# Antibody substitutions against a DUF11 domain-containing protein

The target was a DUF11 domain-containing protein from Streptomycetaceae.

Target sequence: MAEVVEFAYEAPEISEEGDVVTWHWVIVNNGSEPVTKVVLTHRVTPTVVFDRLTGPSEVVGEVVKSRWETLGAGEKSEGTITAALPEDLTGTVQINGRVVWQNATAN

Starting antibody Fv, numbered sequentially along each chain: VH: QVQLVQSGAEVKKPGSSVKVSCKASGGSFSDYWMHWVRQAPGQGLEWIGRIFAYYDKTNYNQKFKGRATITADKSTSTAYMELSSLRSEDTAVYYCARSHNYYPLAFAYWGQGTLVTVSS VL: QIQLTQSPSSLSASVGDRVTITCSASSSRRPVYWYQQKPGKAPKAWIYYTDELASGVPSRFSGSGSGTDYTLTISSLQPEDFATYYCQQFYRKRVTFGGGTKVEIK

The predicted pose of the binder on its target:
Amino acid sequence: MAEVVEFAYEAPEISEEGDVVTWHWVIVNNGSEPVTKVVLTHRVTPTVVFDRLTGPSEVVGEVVKSRWETLGAGEKSEGTITAALPEDLTGTVQINGRVVWQNATAN
Amino acid sequence: QVQLVQSGAEVKKPGSSVKVSCKASGGSFSDYWMHWVRQAPGQGLEWIGRIFAYYDKTNYNQKFKGRATITADKSTSTAYMELSSLRSEDTAVYYCARSHNYYPLAFAYWGQGTLVTVSS
Amino acid sequence: QIQLTQSPSSLSASVGDRVTITCSASSSRRPVYWYQQKPGKAPKAWIYYTDELASGVPSRFSGSGSGTDYTLTISSLQPEDFATYYCQQFYRKRVTFGGGTKVEIK
Repeated sequence: MAEVVEFAYEAPEISEEGDVVTWHWVIVNNGSEPVTKVVLTHRVTPTVVFDRLTGPSEVVGEVVKSRWETLGAGEKSEGTITAALPEDLTGTVQINGRVVWQNATAN
Repeated sequence: QVQLVQSGAEVKKPGSSVKVSCKASGGSFSDYWMHWVRQAPGQGLEWIGRIFAYYDKTNYNQKFKGRATITADKSTSTAYMELSSLRSEDTAVYYCARSHNYYPLAFAYWGQGTLVTVSS
Repeated sequence: QIQLTQSPSSLSASVGDRVTITCSASSSRRPVYWYQQKPGKAPKAWIYYTDELASGVPSRFSGSGSGTDYTLTISSLQPEDFATYYCQQFYRKRVTFGGGTKVEIK
């Protein structure tokens, strides 16, 4: 097994006016045991103004962090990140994630 | 619960300065924008500025640029707003307000307000 | 100047009436946030992101937006809705409030 905890982003959704972007993310514990202290860090480049978050998420500095005390075996969680596109944007906006966790049991 | 507790009412003379404090408890401090908003008697809400204490980053309403200074002390979870060169029209209730977890542009938690009276 | 123009500045209505308050942004289509304020108290967040009610806000309240025009509607006014309502927008690193709408019960 390559990874116990996996996450993914769906293709971003752009508003009808083209001024707002939404990413939908999903996280899953593919393992047979619970994991704890799970943190998924979302970094958007270039830096944007965040309008709305769903899921167990909050803005921390210039990133969004999603946190779970525990993700049970096979448990999935999801949420969204909605941001205003910069008015002076000359390229694309990209989201990158990084997840860390602890195993619930050390046997 | 998040609570914002502000310093007490002040009476000031024109030309002086005032520094209002806002102590946060019951939640994270440095990871959220803290805003300052004032309300003159019988008037609407007027945004002064904000601070993001983690990076010590500020933005100000241009009307107050040069007179307002917003600072924060992360070790005491306290934000400050100083307004200099006070005039009678600066008489107002001054509020601090912290941003929302899920709606970062909304003001989720408000202090009780601090009345600043400027008179000679 | 620009920013957010609220209408009306005040209104009187009877319990049970449908009340509509408008907020017009000069050029920005950004989401709007609504606050309720009662005399002598700090404002309370009321509606987020144009149309999402804050926790504990009665379902008789609703928000909407079309273009740069936004509304707060009370479907059946109650005595406890007697307050001043402010809209707010964030645009170009600045916060702007509307002038407020004072709702009075006849």

All complexes were modelled, and the binding outcomes drawn from them were predictions rather than measurements.

## Light CDR1

The first round, light R29Y, gave a large predicted loss against the starting baseline. Light Arg29 had formed a salt bridge with target Glu17, and the tyrosine variant could not be placed reliably. A bulky, neutral ring was probably a poor partner for that carboxylate.

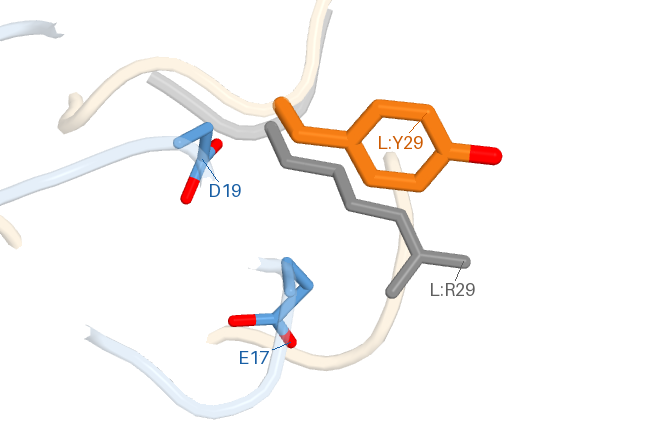
Light R29Y near target Glu17 and Asp19, with the old side chain gray, the new one orange and target residues blue. In every panel, a dashed line is a polar contact in that particular model; only those that persist from model to model count as bonds in the text.

Light R29A also produced a large predicted loss. Alanine could not replace the bridge to target Glu17, and again no dependable binding mode emerged. This suggested that the missing polar interaction mattered, beyond any crowding by tyrosine.

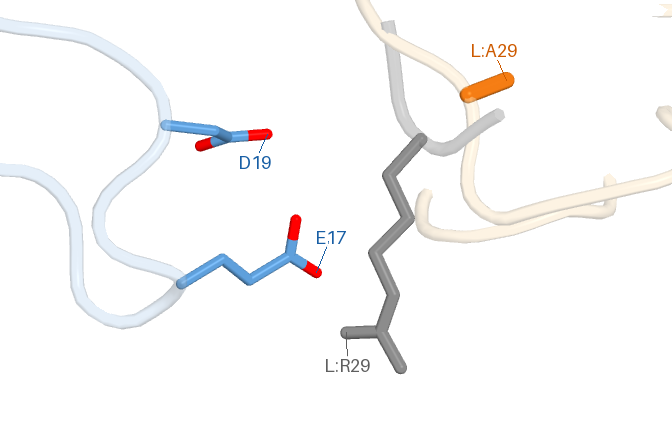
Light R29A beside target Glu17 and Asp19.

With light Y33R, the predicted loss was again large. Light Tyr33 had only grazed target Asp51, and the variant's placement was uncertain. So slight a contact did not explain the result, but a nearby acid was evidently no guarantee that arginine would fit.

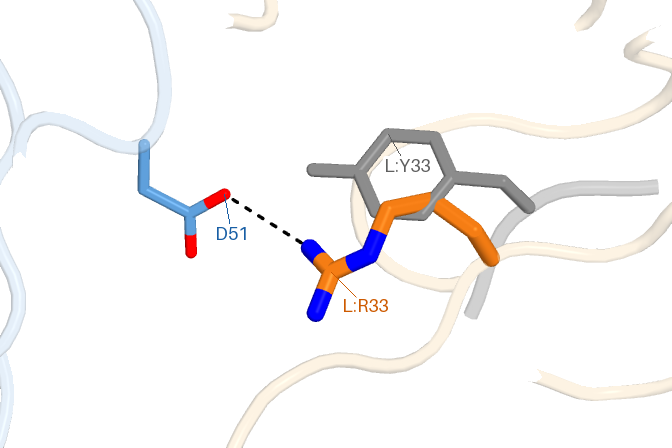
Light Y33R beside target Asp51.

## Heavy CDR2 and CDR3

Heavy Y55N left predicted binding about the same, and the baseline stayed. Heavy Tyr55 had rested against target Gly61 and Glu62, whereas the shorter asparagine made no lasting contact. Light Arg92 also lost its packing against target Glu87. Both patches of packing appeared dispensable.

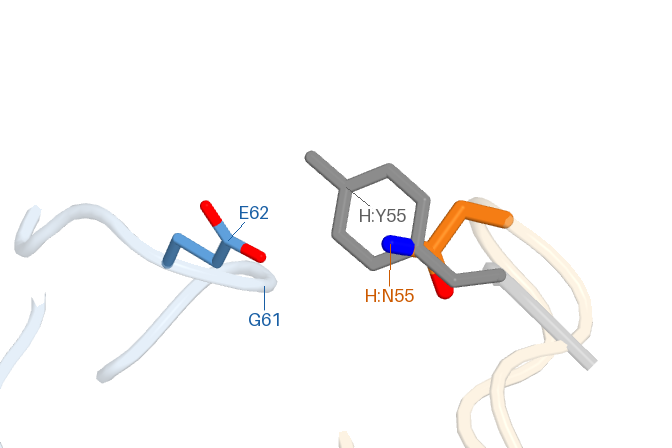
Heavy Y55N near target Gly61 and Glu62.

A large predicted loss followed heavy P104H. Heavy Pro104 in CDR3 had nestled against target Phe50 and Val59, and the histidine variant found no convincing orientation. Proline's compact, nonpolar ring probably suited this hydrophobic patch while also restraining the loop.

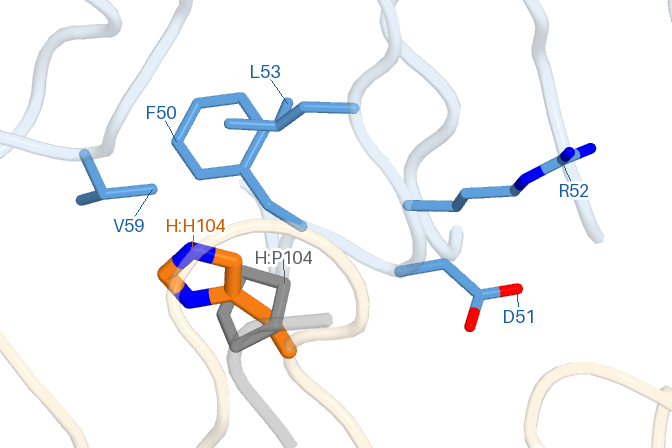
Heavy P104H among target Phe50, Asp51, Arg52, Leu53 and Val59.

## Around target Asp51 and Arg52

Light R30M brought a large predicted loss. Light Arg30 had made a salt bridge with target Asp51, and the complex became uncertain with methionine. The new side chain was still long and flexible but uncharged, which pointed to the ion pair as the important feature.

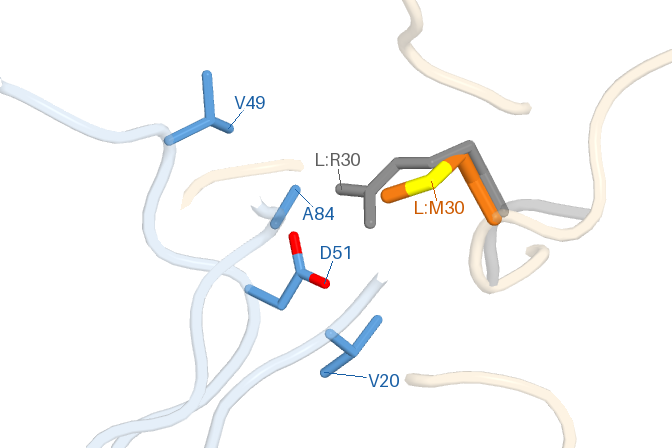
Light R30M, superimposed on the baseline pose, with target Val20, Val49, Asp51 and Ala84.

In light CDR2, E52W resulted in a large predicted loss. Light Glu52 had lain against target Arg52 and paired with its charge, while the variant had no trustworthy pose. Tryptophan removed the negative charge and added bulk, either of which could have hurt.

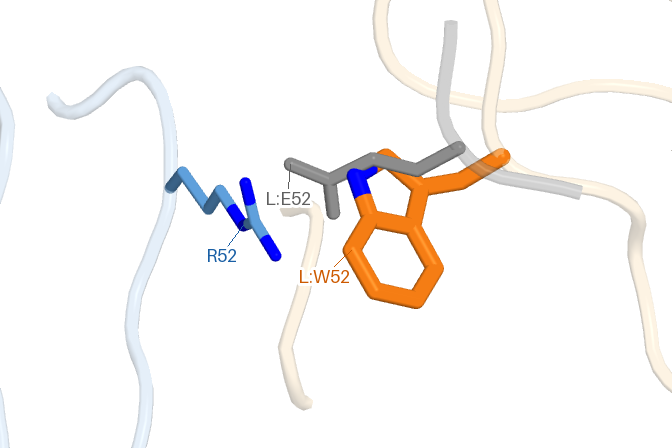
Light E52W beside target Arg52.

The next round combined heavy Y102R with light D51S/E52D for a large predicted gain, and all three entered the baseline. Heavy Arg102 kept tyrosine's backbone hydrogen bond with target Leu53, packed against that leucine instead of target Ser57, and bonded to the backbone of target Gly55. Light Asp52 retained the salt bridge to target Arg52 without glutamate's packing, while light position 51 had no consistent contact before or after.

Elsewhere, heavy Asn101 gained a backbone hydrogen bond with target Val59, and light Arg92 stopped packing against target Glu87. Better backbone pairing along heavy CDR3 may have helped, but no single substitution could be credited.

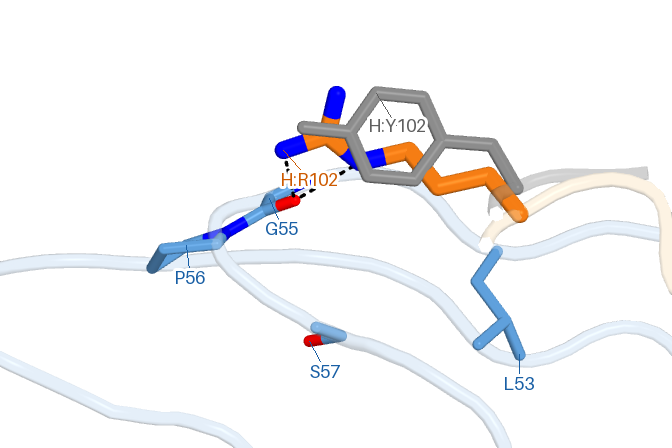
Heavy Y102R with target Leu53, Gly55, Pro56 and Ser57.

## The CDR3 loops and their neighbours

Against the new baseline, light F90G showed a large predicted loss. Light Phe90 had covered target Val49, which glycine no longer engaged. Removing the ring probably left a hydrophobic gap and may have loosened light CDR3.

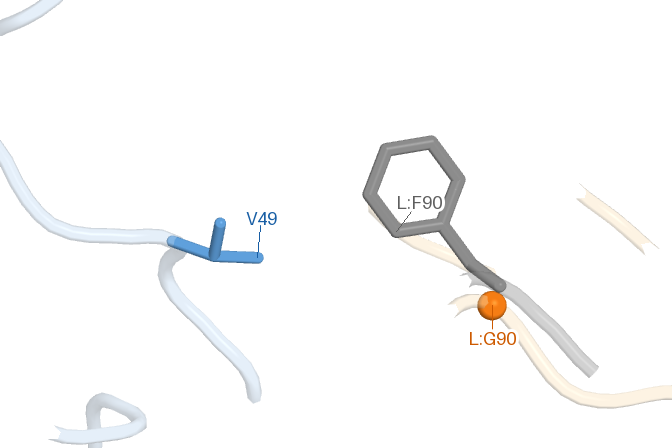
Light F90G beside target Val49.

Predicted binding was essentially unchanged by heavy R102A, which was not kept. Alanine gave up the packing against target Leu53 and the bond to target Gly55, yet preserved the backbone bond with the leucine. The main chain therefore seemed more important here than the arginine side chain.

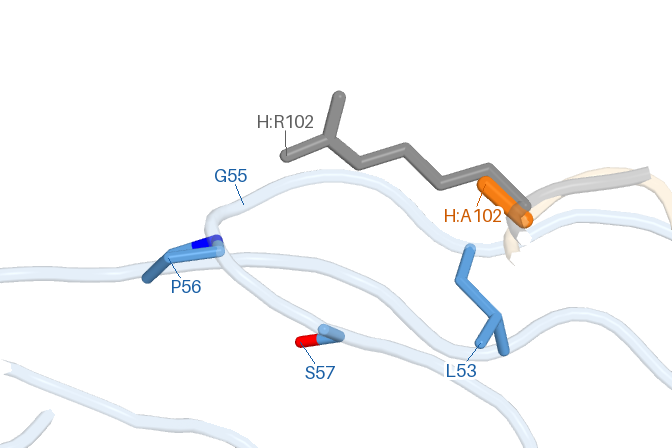
Heavy R102A with target Leu53, Gly55, Pro56 and Ser57.

Heavy Y32W/Y103F together with light Y33F led to a large predicted loss. Heavy Trp32 leaned against target Glu58 without tyrosine's hydrogen bond, and light Phe33 lost the faint contact with target Asp51. Heavy Phe103 still lay against target Arg52, and heavy Leu105 gained packing against target Asp51. Each substitution removed a hydroxyl, but those effects could not be separated from one another or from tryptophan's bulk.

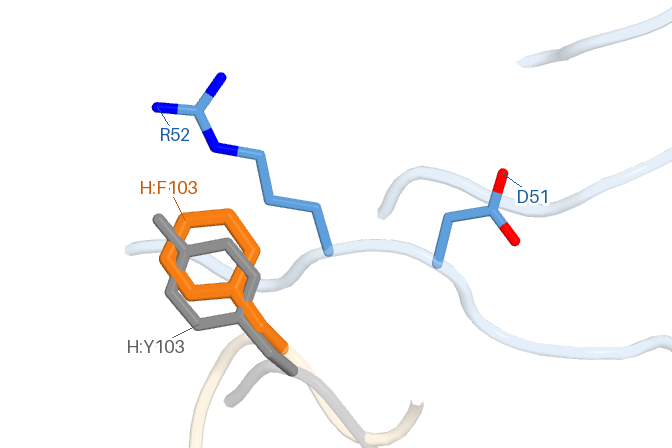
Heavy Y103F near target Asp51 and Arg52.

Heavy Y32L/Y55T/R102Q made little predicted difference, so the baseline held. Heavy Leu32 lost the bond to target Glu58 and merely brushed target Val59. Heavy position 55, already disengaged in this baseline, remained so. Heavy Gln102 reproduced arginine's contacts and added a bond to the backbone of target Ser57. The heavy Tyr32 hydrogen bond thus looked nonessential, although glutamine might have compensated.

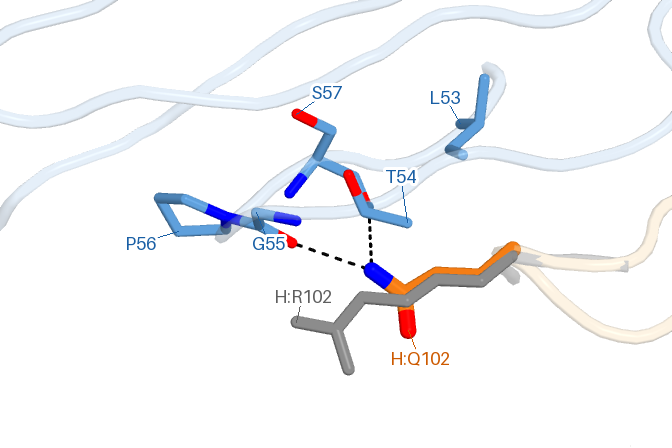
Heavy R102Q along the target stretch from Leu53 to Ser57.

## The CDR2 loops and nearby contacts

Heavy F52L delivered a predicted gain and was carried forward. Leucine sat against target Gly61 as phenylalanine had, but new contacts appeared around it. Heavy Asp31 formed a backbone hydrogen bond with that glycine, heavy Tyr55 settled against it, and heavy Asn101 bonded to target Glu58. The smaller side chain plausibly let this target loop approach more closely.

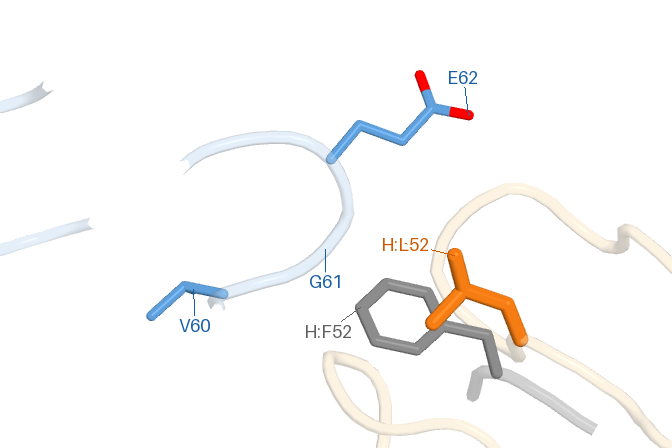
Heavy F52L near target Val60, Gly61 and Glu62.

For light Y49L, the outcome was a predicted loss. Leucine still contacted target Asp51 and Arg52, and heavy Tyr103 gained a hydrogen bond to the latter. However, heavy Asn101 lost its bond to target Glu58, and packing disappeared between heavy Arg102 and target Leu53 and between light Arg29 and target Glu17. The broad tyrosine ring may have helped seat the whole interface.

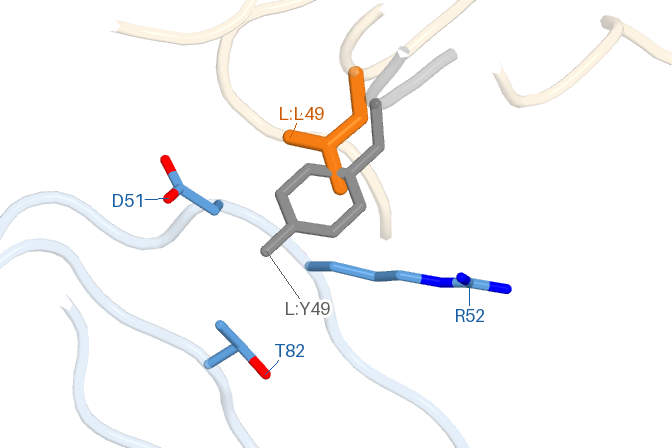
Light Y49L with target Asp51, Arg52 and Thr82.

Combining heavy Y55Q/N101K with light R29H was roughly neutral in the prediction, and none was adopted. Heavy Gln55 touched target Glu62 but no longer Gly61. Heavy Lys101 lost the hydrogen bond to target Glu58 while keeping the packing there and the backbone bond with target Val59. Light Arg92 regained packing against target Glu87.

Light His29 replaced arginine's salt bridges to target Glu17 and Asp19 with hydrogen bonds. In this combination at least, a suitably placed donor seemed able to stand in for the charge.

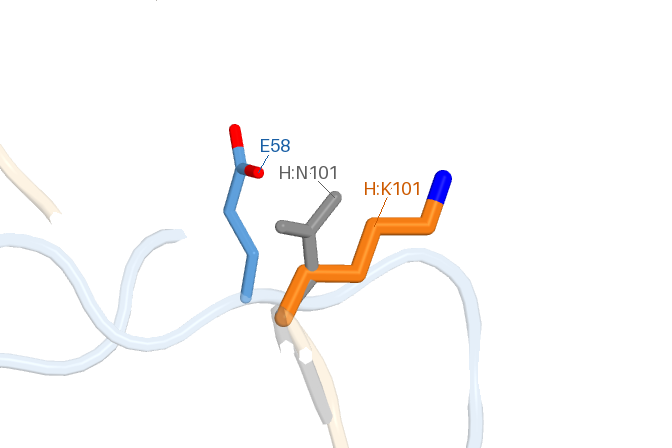
Heavy N101K beside target Glu58.

## Heavy CDR3 along the target strands

Heavy P104W caused a large predicted loss. Tryptophan still met target Phe50 and Val59, and heavy Leu105 and light Arg92 added packing. But heavy Asp31 lost its backbone bond with target Gly61, light Arg29 its bridge to target Asp19, and light Tyr91 its packing against target Glu87. As with histidine, a larger ring probably disturbed the fit that proline allowed.

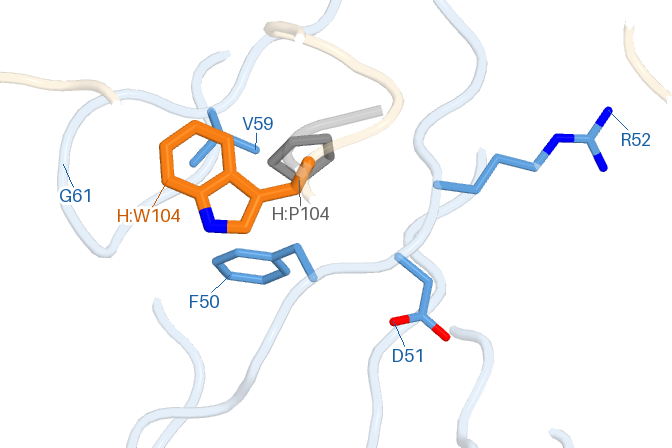
Heavy P104W among target Phe50, Asp51, Arg52, Val59 and Gly61.

The round with heavy Y103K returned a large predicted loss. Heavy Tyr103 had lain against target Arg52, and the lysine variant could not be positioned with confidence. Aromatic faces suit arginine's flat, charged group, whereas lysine probably introduced repulsion.

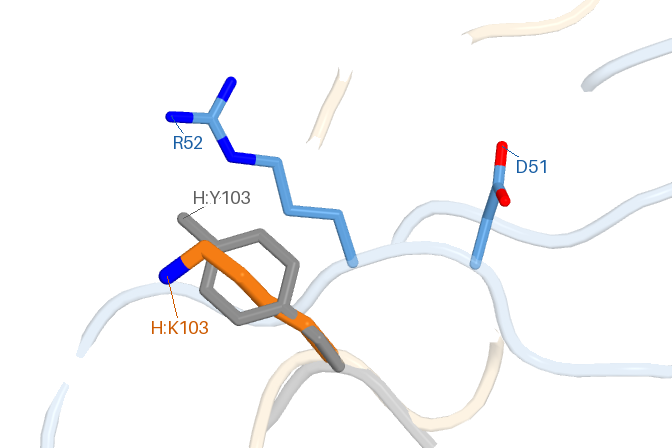
Heavy Y103K near target Asp51 and Arg52.

Heavy N101P yielded a predicted gain and became the baseline. Proline kept the packing against target Glu58 and the backbone bond with target Val59, for which its carbonyl could still serve as acceptor. The hydrogen bond to target Glu58 went, as did the heavy Arg102 bond to target Gly55 and the light Arg29 bridge to target Asp19. Contacts alone did not explain the gain, but proline may have stiffened the loop in its bound shape.

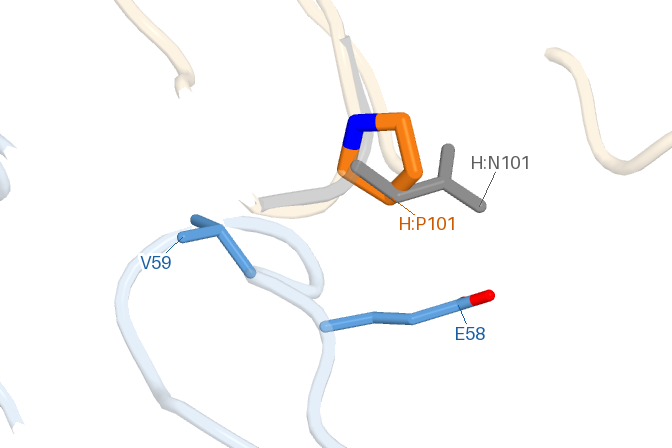
Heavy N101P beside target Glu58 and Val59.

## The whole interface

The best design carried heavy F52L/N101P/Y102R and light D51S/E52D. It showed a large predicted gain over the start, with a confidently modelled interface.

Final sequence: VH: QVQLVQSGAEVKKPGSSVKVSCKASGGSFSDYWMHWVRQAPGQGLEWIGRILAYYDKTNYNQKFKGRATITADKSTSTAYMELSSLRSEDTAVYYCARSHPRYPLAFAYWGQGTLVTVSS VL: QIQLTQSPSSLSASVGDRVTITCSASSSRRPVYWYQQKPGKAPKAWIYYTSDLASGVPSRFSGSGSGTDYTLTISSLQPEDFATYYCQQFYRKRVTFGGGTKVEIK

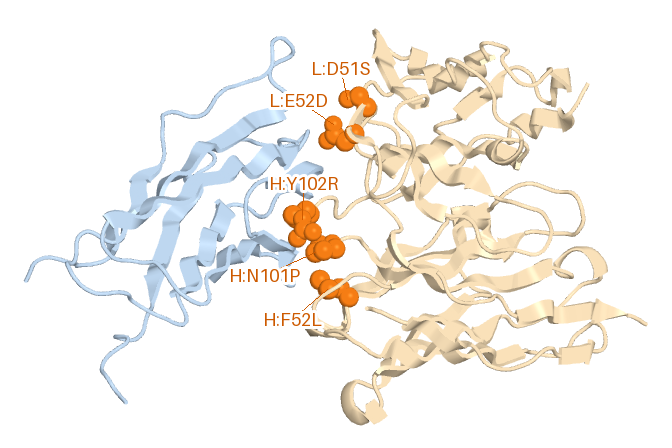
The final complex, with the target pale blue, the binder pale orange and side chains that differ from the start as orange spheres.

The predictions favored a heavy CDR3 whose backbone paired with target Val59 and Leu53 through heavy positions 101 and 102. Proline did best at the first, while the second tolerated arginine, alanine and, in combination, glutamine. Compact heavy Pro104 suited target Phe50 and Val59, and leucine was preferred to phenylalanine at heavy position 52. Aromatic rings were favored at heavy Tyr103 and light Tyr49 around target Arg52, and at light Phe90 over target Val49.

They also favored complementary polar partners: light Arg30 for target Asp51, an acid at light position 52 for target Arg52, and arginine or possibly histidine at light position 29 for target Glu17. The changes to avoid were replacing those partners with nonpolar or bulky neutral residues, removing those three aromatic rings, enlarging heavy Pro104, and putting positive charge at heavy position 103 or light position 33.